User: What surface does this antibody Fv cover on its target, a DUF2203 domain-containing protein from Verrucomicrobiae?

Target: MSLRFKVHYTPTEARALLPDVRNWLDCIENLSENLREIDEEIDKLQTGGLDLGGEWVEARVAVFAEMSLTLREFSSRQIQIKDLERGLIDFPALLDGREVLLCWEKSEDDIVWWHDLESGYADRQPLF

Starting binder: VH: QVQLVQSGAEVKKPGASVKVSCKASGYTFTNYFINWMRQAPGQGLEWMGWINPKSGGTTYADKFQGRVTFTLDTSISTAYMELSRLRSDDTAVYYCARDPPTGDDVTEAKWGQGTLVTVSS VL: DVVMTQSPLSLPVTLGQPASISCRSSQSRGNLFYYLYLHWYLQKPGQSPQLLIYLVMMLFWGVPDRFSGSGSGTDFTLKISRVEAEDVGVYYCMQDLDGRLTFGQGTKLEIK

Predicted starting complex, target first:
Amino acid sequence: MSLRFKVHYTPTEARALLPDVRNWLDCIENLSENLREIDEEIDKLQTGGLDLGGEWVEARVAVFAEMSLTLREFSSRQIQIKDLERGLIDFPALLDGREVLLCWEKSEDDIVWWHDLESGYADRQPLF
Amino acid sequence: QVQLVQSGAEVKKPGASVKVSCKASGYTFTNYFINWMRQAPGQGLEWMGWINPKSGGTTYADKFQGRVTFTLDTSISTAYMELSRLRSDDTAVYYCARDPPTGDDVTEAKWGQGTLVTVSS
Amino acid sequence: DVVMTQSPLSLPVTLGQPASISCRSSQSRGNLFYYLYLHWYLQKPGQSPQLLIYLVMMLFWGVPDRFSGSGSGTDFTLKISRVEAEDVGVYYCMQDLDGRLTFGQGTKLEIK
């Protein structure tokens, strides 16, 4: 009767978003690598007693800004991030009128699993 | 639905031990970690550690290492927290919760109702 | 160990006005994911804590969009654009680092 999500995906609709979801997850991974490199350069400057380069500090701020924009792509579509490092993603859906979550992780080729709202990855059921 | 039901309030003297139970229902008990937290009266939340019901593996917060023990009875889907050598500053409400209260698989956080443990001389 | 410091600890607010709560992590370095595992909880009077915001800024389902989160590095903010009576309670930030959870001290939000 009362639905928790404003948006519900069919399996076809969710699968159509996977190329974009993969790109957004790749962006977050690239930002993680960029931050590590930026922080290594900042550490070198601090250890040497040198003035911090404005360029590196600005680059660091840009990483977090781009991250926020990327996370908004998920939130605006109600795509649920269940484990960011694994790339574990849930899409709200309806199966026989009941709210469920279509479940996918980045290592998987396609969306072939679902689970109840109060369940998670370990309790996934096959789609058929 | 997912529920965690804890044992009732306890009054203990300093130096005693207390064992709080947390009975789970509505899900596959061994698939999710159980976290333990406490909250002293008028104070904030404090994490005590977790137990993995599948493996029996535990992690204890440093403050409680050596005084707290987490155990399980998987046949009745129940987790236990035992705190020994009680002190008056152990007076708190103790909570169990399924999985870390984060976004991973259990972010619809399922906390027990809490168990008040009062330690007084 | 990581220490999470909240400010303010007590926040009286007039209904309909904005509110802002800060949280600072003592974690100074780490990969990006360590900075992201910052979450916000609300404990309403007489209730267990409930998740409001995860991964710094992601609203948990069912949470009104008048709640928002932001953060950069070690400094994080929860905002309520218009406080309602149902928002009363204690707000906690929490950081999860390698499975070890650290809560802030809590911020008690009250209606004036």
């Amino acid at each position: 009767m009362s639905l928790r999500f404003k948006v519900h995906y069919t399996p076809t609709e969710a699968r159509a978003l996977l190329p974009d979801v993969r790109n957004w997850l790749d962006c977050i991974e690239n930002l993680s690598e960029n931050l590590r490199e930026i922080d290594e350069e900042i550490d070198k400057l601090q250890t040497g007693g040198l003035d911090l380069g404005g360029e590196w500090v600005e680059a660091r701020v840009a990483v977090f800004a781009e991250m926020s924009l990327t996370l908004r792509e998920f939130s605006s579509r109600q795509i649920q991030i269940k484990d960011l490092e694994r790339g574990l993603i849930d899409f709200p859906a309806l199966l026989d009128g009941r709210e469920v979550l279509l479940c996918w992780e980045k290592s998987e080729d396609d969306i072939v699993w679902w689970h109840d709202l109060e369940s998670g990855y370990a309790d996934r059921q096959p789609l058929f | 639905q997912v529920q965690l039901v804890q044992s009732g309030a306890e009054v203990k003297k300093p130096g005693a031990s207390v064992k709080v139970s947390c009975k789970a229902s509505g899900y596959t008990f061994t698939n999710y970690f159980i976290n333990w937290m406490r909250q002293a009266p008028g104070q904030g939340l404090e994490w005590m550690g977790w137990i993995n019901p599948k493996s029996g593996g535990t992690t204890y917060a440093d403050k409680f290492q050596g005084r707290v023990t987490f155990t399980l009875d998987t046949s009745i889907s129940t987790a236990y927290m035992e705190l020994s050598r009680l002190r008056s500053d152990d007076t708190a409400v103790y909570y169990c919760a399924r999985d870390p209260p984060t976004g991973d698989d259990v972010t619809e956080a399922k906390w027990g109702q809490g168990t008040l443990v009062t330690v007084s001389s | 160990d990581v220490v999470m410091t909240q400010s303010p600890l007590s926040l009286p607010v007039t209904l309909g006005q904005p509110a802002s709560i800060s949280c600072r992590s003592s974690q100074s370095r780490g990969n990006l994911f360590y900075y992201l595992y910052l979450h916000w909880y609300l404990q309403k009077p007489g209730q267990s804590p409930q998740l409001l915001i995860y991964l710094v800024m992601m609203l948990f389902w069912g949470v009104p969009d008048r709640f928002s989160g932001s953060g950069s590095g070690t400094d994080f903010t929860l905002k309520i654009s218009r406080v309602e009576a149902e928002d009363v309670g204690v707000y906690y930030c929490m950081q999860d680092l390698d499975g070890r959870l650290t809560f802030g001290q809590g911020t008690k939000l009250e209606i004036k």

Reply: The light chain (LC) covers a largely hydrophobic helical face around Leu35, Phe64 and Leu71, while the heavy chain (HC) meets a loop carrying Glu118 and Asp123. All structures and outcomes here are predicted, not measured. Binder residues are marked HC or LC, the rest are the target's, and numbering is sequential along each chain.

User: HC Val106 has no stable contact, and LC Trp61 rests on Arg4 and Phe5. Does HC p.Val106Ile + LC p.Trp61Tyr retain less affinity than the start?

Reply: No, it is predicted to hold more and becomes the incumbent, the design that later changes build on. HC Ile106 forms backbone hydrogen bonds with Lys82. LC Tyr61 keeps the packing and hydrogen-bonds to the Leu117 backbone, while LC Asp65 pairs with Lys6. Either change could be responsible.

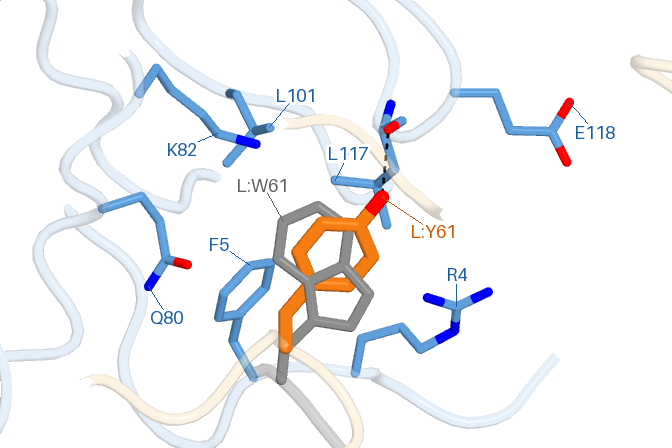
LC p.Trp61Tyr near Arg4, Phe5 and Leu117, with the old side chain gray, the new orange and target residues blue. In every panel, a dashed line is a polar contact in that particular model; the text goes by what most predictions agree on, which may be fewer bonds.

User: LC Arg29 salt-bridges Asp43 and hydrogen-bonds to Gln46, and LC Tyr61 bonds to Leu117. How would LC p.Arg29Pro + LC p.Tyr61Trp fare?

Reply: Likely far worse than the incumbent. LC Pro29 only grazes Asp39, and the Leu117 bond disappears. Proline cannot complement this acidic patch and may also distort the loop.

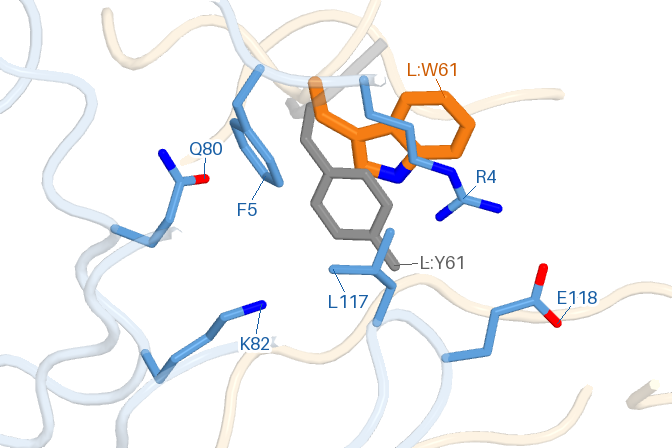
LC p.Tyr61Trp beside Arg4, Phe5 and Leu117.

User: LC Phe33 contacts Ile28 and Leu84, LC Tyr35 meets Leu35, Phe64 and Arg60, and LC Leu36 touches Met67. Would LC p.Phe33Met + LC p.Tyr35Arg + LC p.Leu36Arg be a gain or a loss?

Reply: A large predicted loss. None of the three keeps a stable contact, probably because charged arginines suit this hydrophobic face poorly.

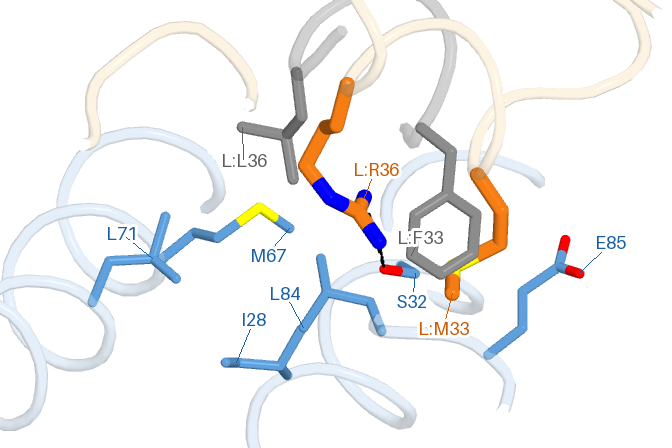
LC p.Phe33Met + LC p.Leu36Arg near Ile28, Met67 and Leu84.

User: LC Leu32 nestles among Leu31, Leu35, Phe64 and Met67, and framework LC Tyr54 bonds to the Ile81 backbone. Would LC p.Leu32Tyr + LC p.Tyr54Ile bind more strongly or weakly?

Reply: Much more weakly, by prediction. The mutant cannot be placed reliably, so crowding by the larger tyrosine is only a guess.

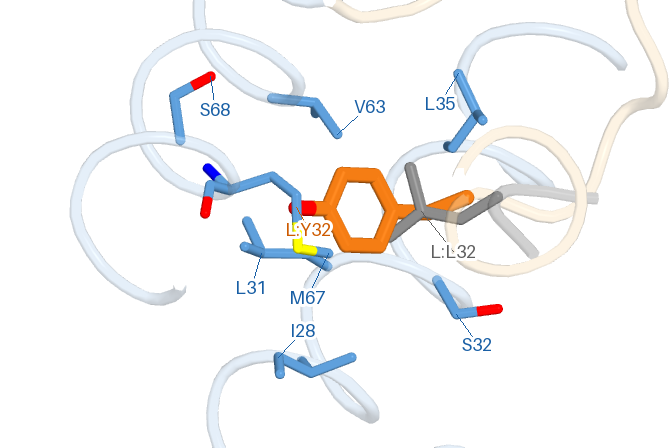
LC p.Leu32Tyr overlaid on the earlier pose, near Leu31, Leu35 and Met67.

User: HC Ile106 bonds to Lys82, and LC Gly30 skims Leu35 and Asp39. Does HC p.Ile106Val + LC p.Gly30Leu retain less affinity?

Reply: Yes, it is predicted to. HC Val106 loses the backbone bonds, and LC Leu30 puts a nonpolar group against charged Asp39. Either might hurt.

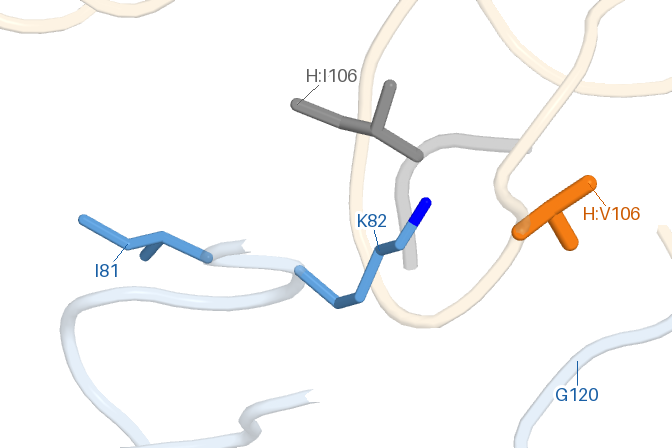
HC p.Ile106Val beside Ile81 and Lys82.

User: HC Asp104 brushes Asp83 and Arg86, and HC Lys110 salt-bridges Glu118. How would HC p.Asp104Trp + HC p.Lys110His fare?

Reply: Likely worse. HC Trp104 finds little contact, and HC His110 touches Glu118 without the salt bridge. Histidine's mostly neutral ring may explain the drop.

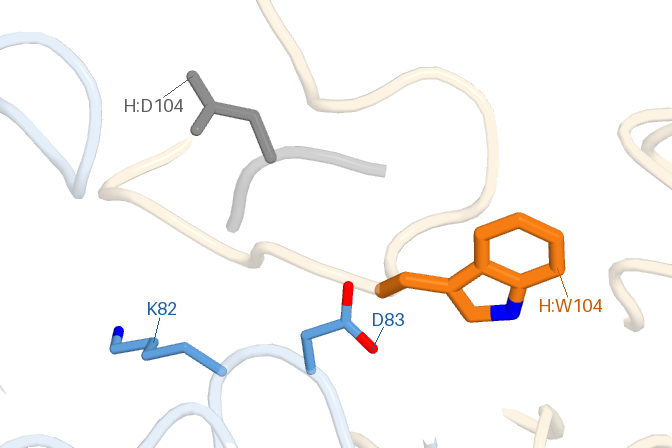
HC p.Asp104Trp near Lys82 and Asp83, with the old binder overlaid on the new pose.

User: HC Asp104 still brushes Asp83, LC Phe33 contacts Ile28, Ser32, Leu84 and Glu85, and LC Tyr61 bonds to Leu117. Is HC p.Asp104Arg + LC p.Phe33Tyr + LC p.Tyr61Trp a gain or a loss?

Reply: A predicted gain, and the new incumbent. HC Arg104 salt-bridges Glu85, and HC Glu108 pairs with Lys82. LC Tyr33 keeps the same partners, while LC Trp61 gives up Leu117. Reversing a negative charge beside acidic residues plausibly helps, though that change is not isolated.

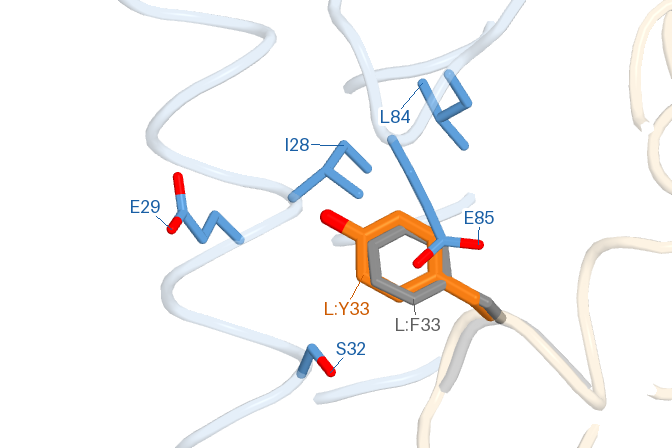
LC p.Phe33Tyr among Ile28, Leu84 and Glu85.

User: HC Arg104 and LC Tyr33 both meet Glu85, and LC Tyr54 now just grazes Gln80 and Ile81. Would HC p.Arg104Gly + LC p.Tyr33Asp + LC p.Tyr54His be stronger or weaker?

Reply: Far weaker, as modelled, with no dependable placement. Removing a positive charge and adding a negative one near Glu85 may turn attraction into repulsion, while also sacrificing aromatic packing.

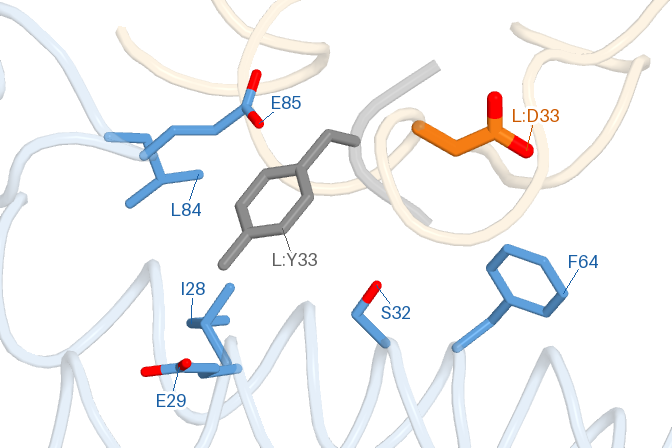
LC p.Tyr33Asp overlaid on the earlier pose, near Ile28, Leu84 and Glu85.

User: LC Tyr35 lies against Leu35 and Phe64 and hydrogen-bonds to Arg60, while LC Met57 contacts Ser68, Leu71 and Arg72. Does LC p.Tyr35Phe + LC p.Met57Leu retain less affinity?

Reply: No, it is expected to hold more and becomes the incumbent. Both keep their packing partners, and the hydroxyl's bond to Arg60 appears dispensable. The contacts don't explain the gain, though less polar side chains may be easier to bury.

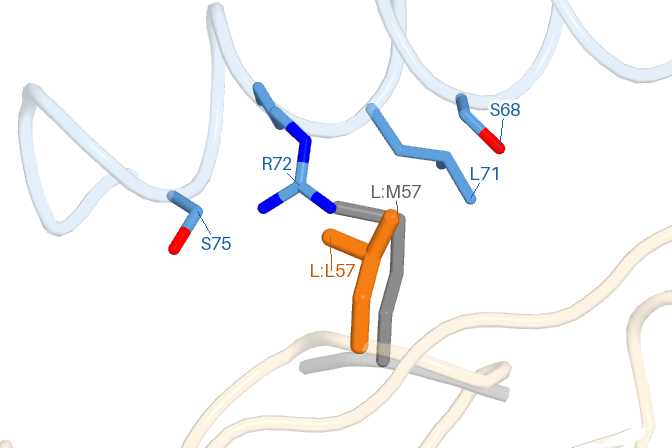
LC p.Met57Leu against Ser68, Leu71 and Arg72.

User: LC Tyr37 hydrogen-bonds to Glu85, and LC Trp61 covers Arg4 and Phe5. How would LC p.Tyr37Lys + LC p.Trp61Tyr fare?

Reply: Likely on par, so the incumbent stays. LC Lys37 finds no lasting partner despite its charge, while LC Tyr61 adds contact with Leu117, perhaps compensating.

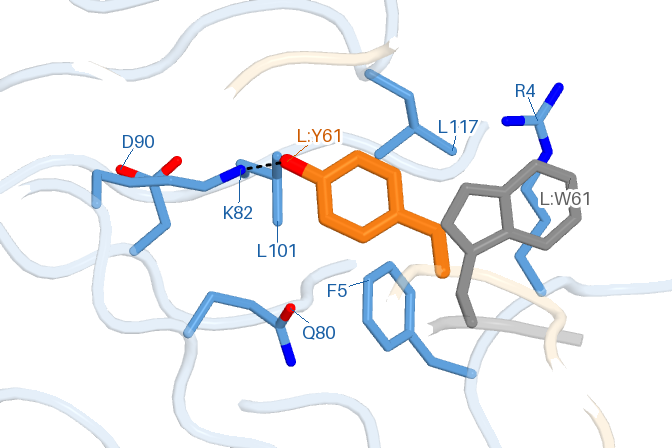
LC p.Trp61Tyr near Arg4, Phe5 and Leu117.

User: LC Tyr54 skims Gln80 and Ile81, and LC Met58 sits among Leu71, Phe74, Ser75 and Ile81. Is LC p.Tyr54Gly + LC p.Met58Trp a gain or a loss?

Reply: A large computed loss. LC Trp58 trades Leu71 for Ile79 and Gln80, and LC Tyr37 loses its Glu85 bond. Tryptophan may be too bulky here, and glycine may leave the loop unsupported.

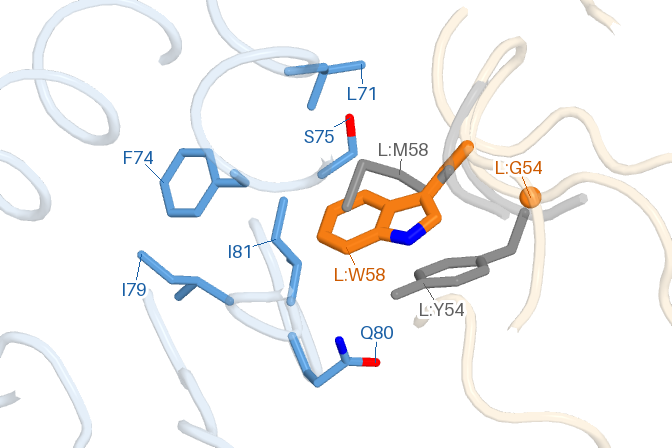
LC p.Tyr54Gly + LC p.Met58Trp near Leu71, Phe74 and Ile81.

User: LC Gly30 lightly touches Leu35 and Asp39, and LC Phe35 rests on Leu35 and Phe64. Would LC p.Gly30Asp + LC p.Phe35His be stronger or weaker?

Reply: Neither; predicted binding is comparable, and the incumbent stays. LC Asp30 has no stable contact, while LC His35 still meets Phe64, suggesting that another flat ring can serve.

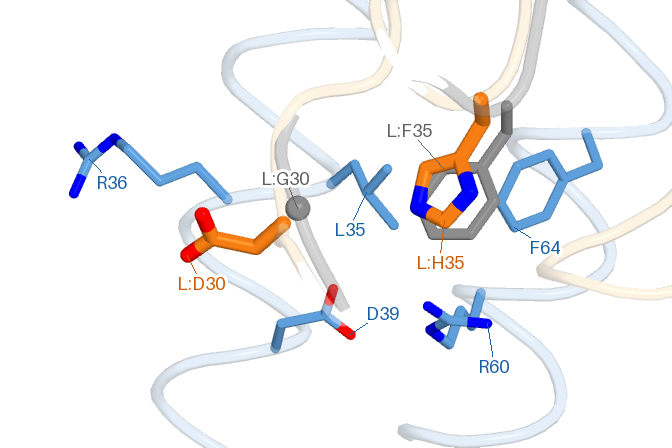
LC p.Gly30Asp + LC p.Phe35His near Leu35, Asp39 and Phe64.

User: LC Ser28 bonds to Arg60 through its backbone, LC Asn31 brushes Ser32 and Leu35, and LC Trp61 covers Arg4 and Phe5. Does LC p.Ser28Asp + LC p.Asn31Phe + LC p.Trp61Val retain less affinity?

Reply: No, about the same by prediction, leaving the incumbent in place. The backbone bond survives, LC Phe31 finds no partner, and LC Val61 keeps both contacts. These side chains seem replaceable.

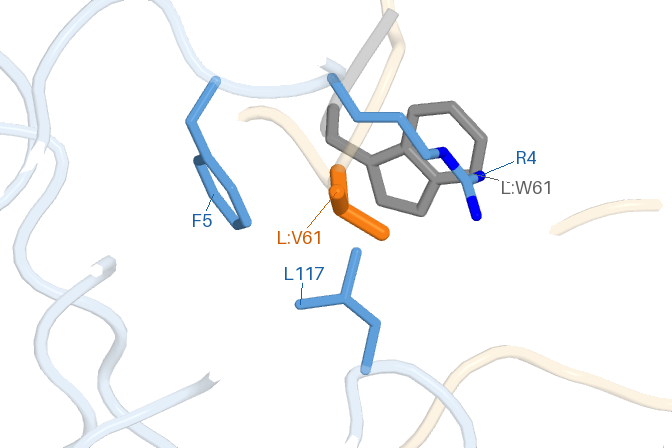
LC p.Trp61Val beside Arg4 and Phe5.

User: HC Arg98 bonds to the Glu118 backbone, LC Leu32 contacts Leu31, Leu35 and Phe64, and LC Leu57 meets Ser68, Leu71 and Arg72. How would HC p.Arg98His + LC p.Leu32Asn + LC p.Leu57Thr fare?

Reply: Likely far worse. HC His98 loses the bond, and LC Asn32 and LC Thr57 make only glancing contacts. Polar replacements probably cannot reproduce the leucines' hydrophobic packing.

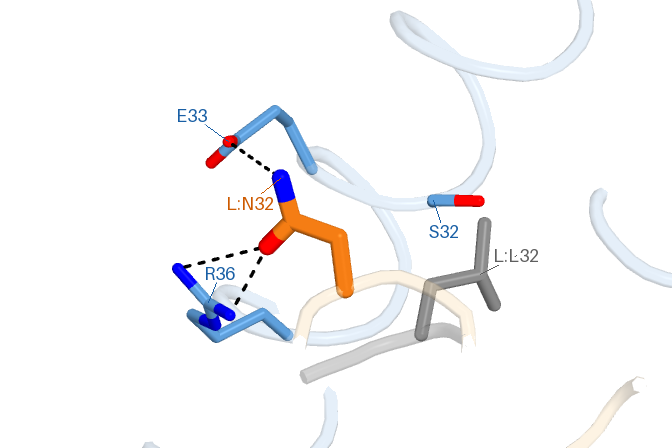
LC p.Leu32Asn near Ser32, Glu33 and Arg36, with the old binder overlaid on the new pose.

User: HC Arg98 has that Glu118 bond, and HC Thr102 grazes Asp83. Is HC p.Arg98Lys + HC p.Thr102His a gain or a loss?

Reply: Neither, as predicted, so the incumbent stays. Both positions lose contact, which suggests that the previous mutant suffers mainly from its LC changes.

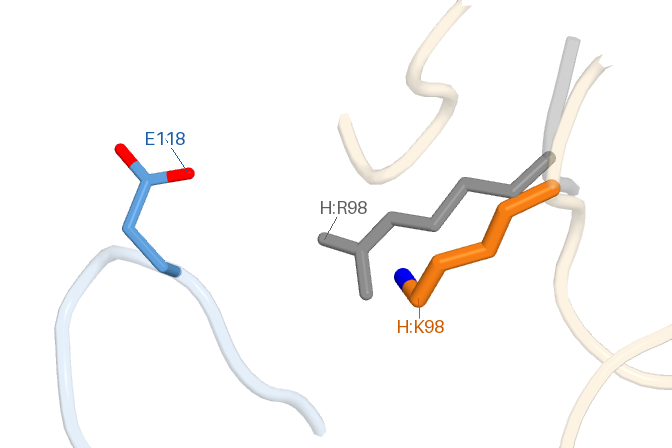
HC p.Arg98Lys beside Glu118.

User: LC Arg29 now salt-bridges Asp39 and Asp43, and LC Tyr37 bonds to Glu85. Would LC p.Arg29Ser + LC p.Tyr37Phe be stronger or weaker?

Reply: Weaker, as modelled. LC Ser29 loses both salt bridges, and LC Phe37 touches Glu85 without bonding. The bridges probably matter more, since the LC Lys37 mutant tolerates losing that hydrogen bond.

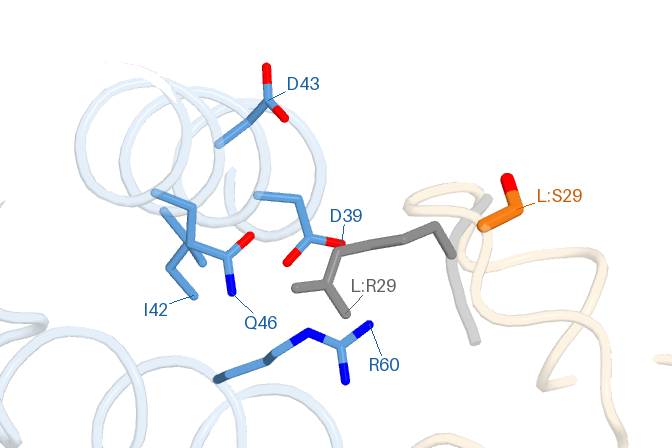
LC p.Arg29Ser near Asp39, Asp43 and Arg60.

User: LC Arg29 pairs with those aspartates, and LC Leu57 contacts Ser68, Leu71 and Arg72. Does LC p.Arg29Pro + LC p.Leu57Phe retain less affinity?

Reply: Yes, far less is predicted. LC Pro29 has no stable contact, and LC Phe57 loses Arg72. Both proline mutants fall sharply, implicating that change, although neither isolates it.

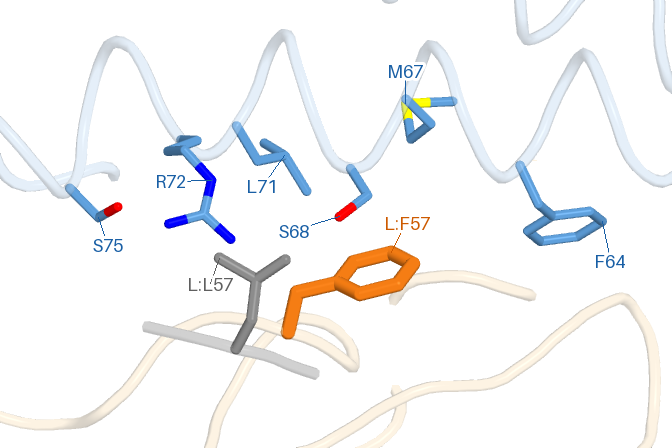
LC p.Leu57Phe near Ser68, Leu71 and Arg72.

User: Which design is best overall?

Reply: The incumbent, carrying HC p.Asp104Arg + HC p.Val106Ile + LC p.Phe33Tyr + LC p.Tyr35Phe + LC p.Met57Leu. It is predicted to bind far better than the start, with a confidently modelled interface.

Final binder: VH: QVQLVQSGAEVKKPGASVKVSCKASGYTFTNYFINWMRQAPGQGLEWMGWINPKSGGTTYADKFQGRVTFTLDTSISTAYMELSRLRSDDTAVYYCARDPPTGRDITEAKWGQGTLVTVSS VL: DVVMTQSPLSLPVTLGQPASISCRSSQSRGNLYYFLYLHWYLQKPGQSPQLLIYLVLMLFWGVPDRFSGSGSGTDFTLKISRVEAEDVGVYYCMQDLDGRLTFGQGTKLEIK

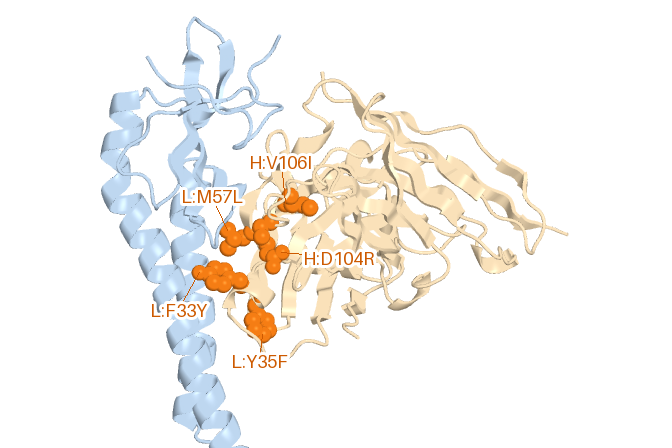
The final complex, with the target pale blue, the binder pale orange and side chains differing from the start as orange spheres.

User: What does this target want from a binder?

Reply: The predictions favor hydrophobic packing flanked by complementary charges. That means leucines at LC 32 and 57, rings at LC 33 and 35, and retaining LC Leu36 and LC Met58. They favor arginine at LC 29 for Asp39 and Asp43, and at HC 104 for Glu85. Isoleucine looks preferable to valine at HC 106, although its Lys82 bonds do not persist in the final design. LC 28, 31 and 61 appear tolerant.

Because the changes come in groups, individual roles remain inferences. The predictions argue against proline at LC 29, charged or small polar residues on the hydrophobic face, large aromatics at LC 32, 57 or 58, and possibly any replacement of LC Tyr54.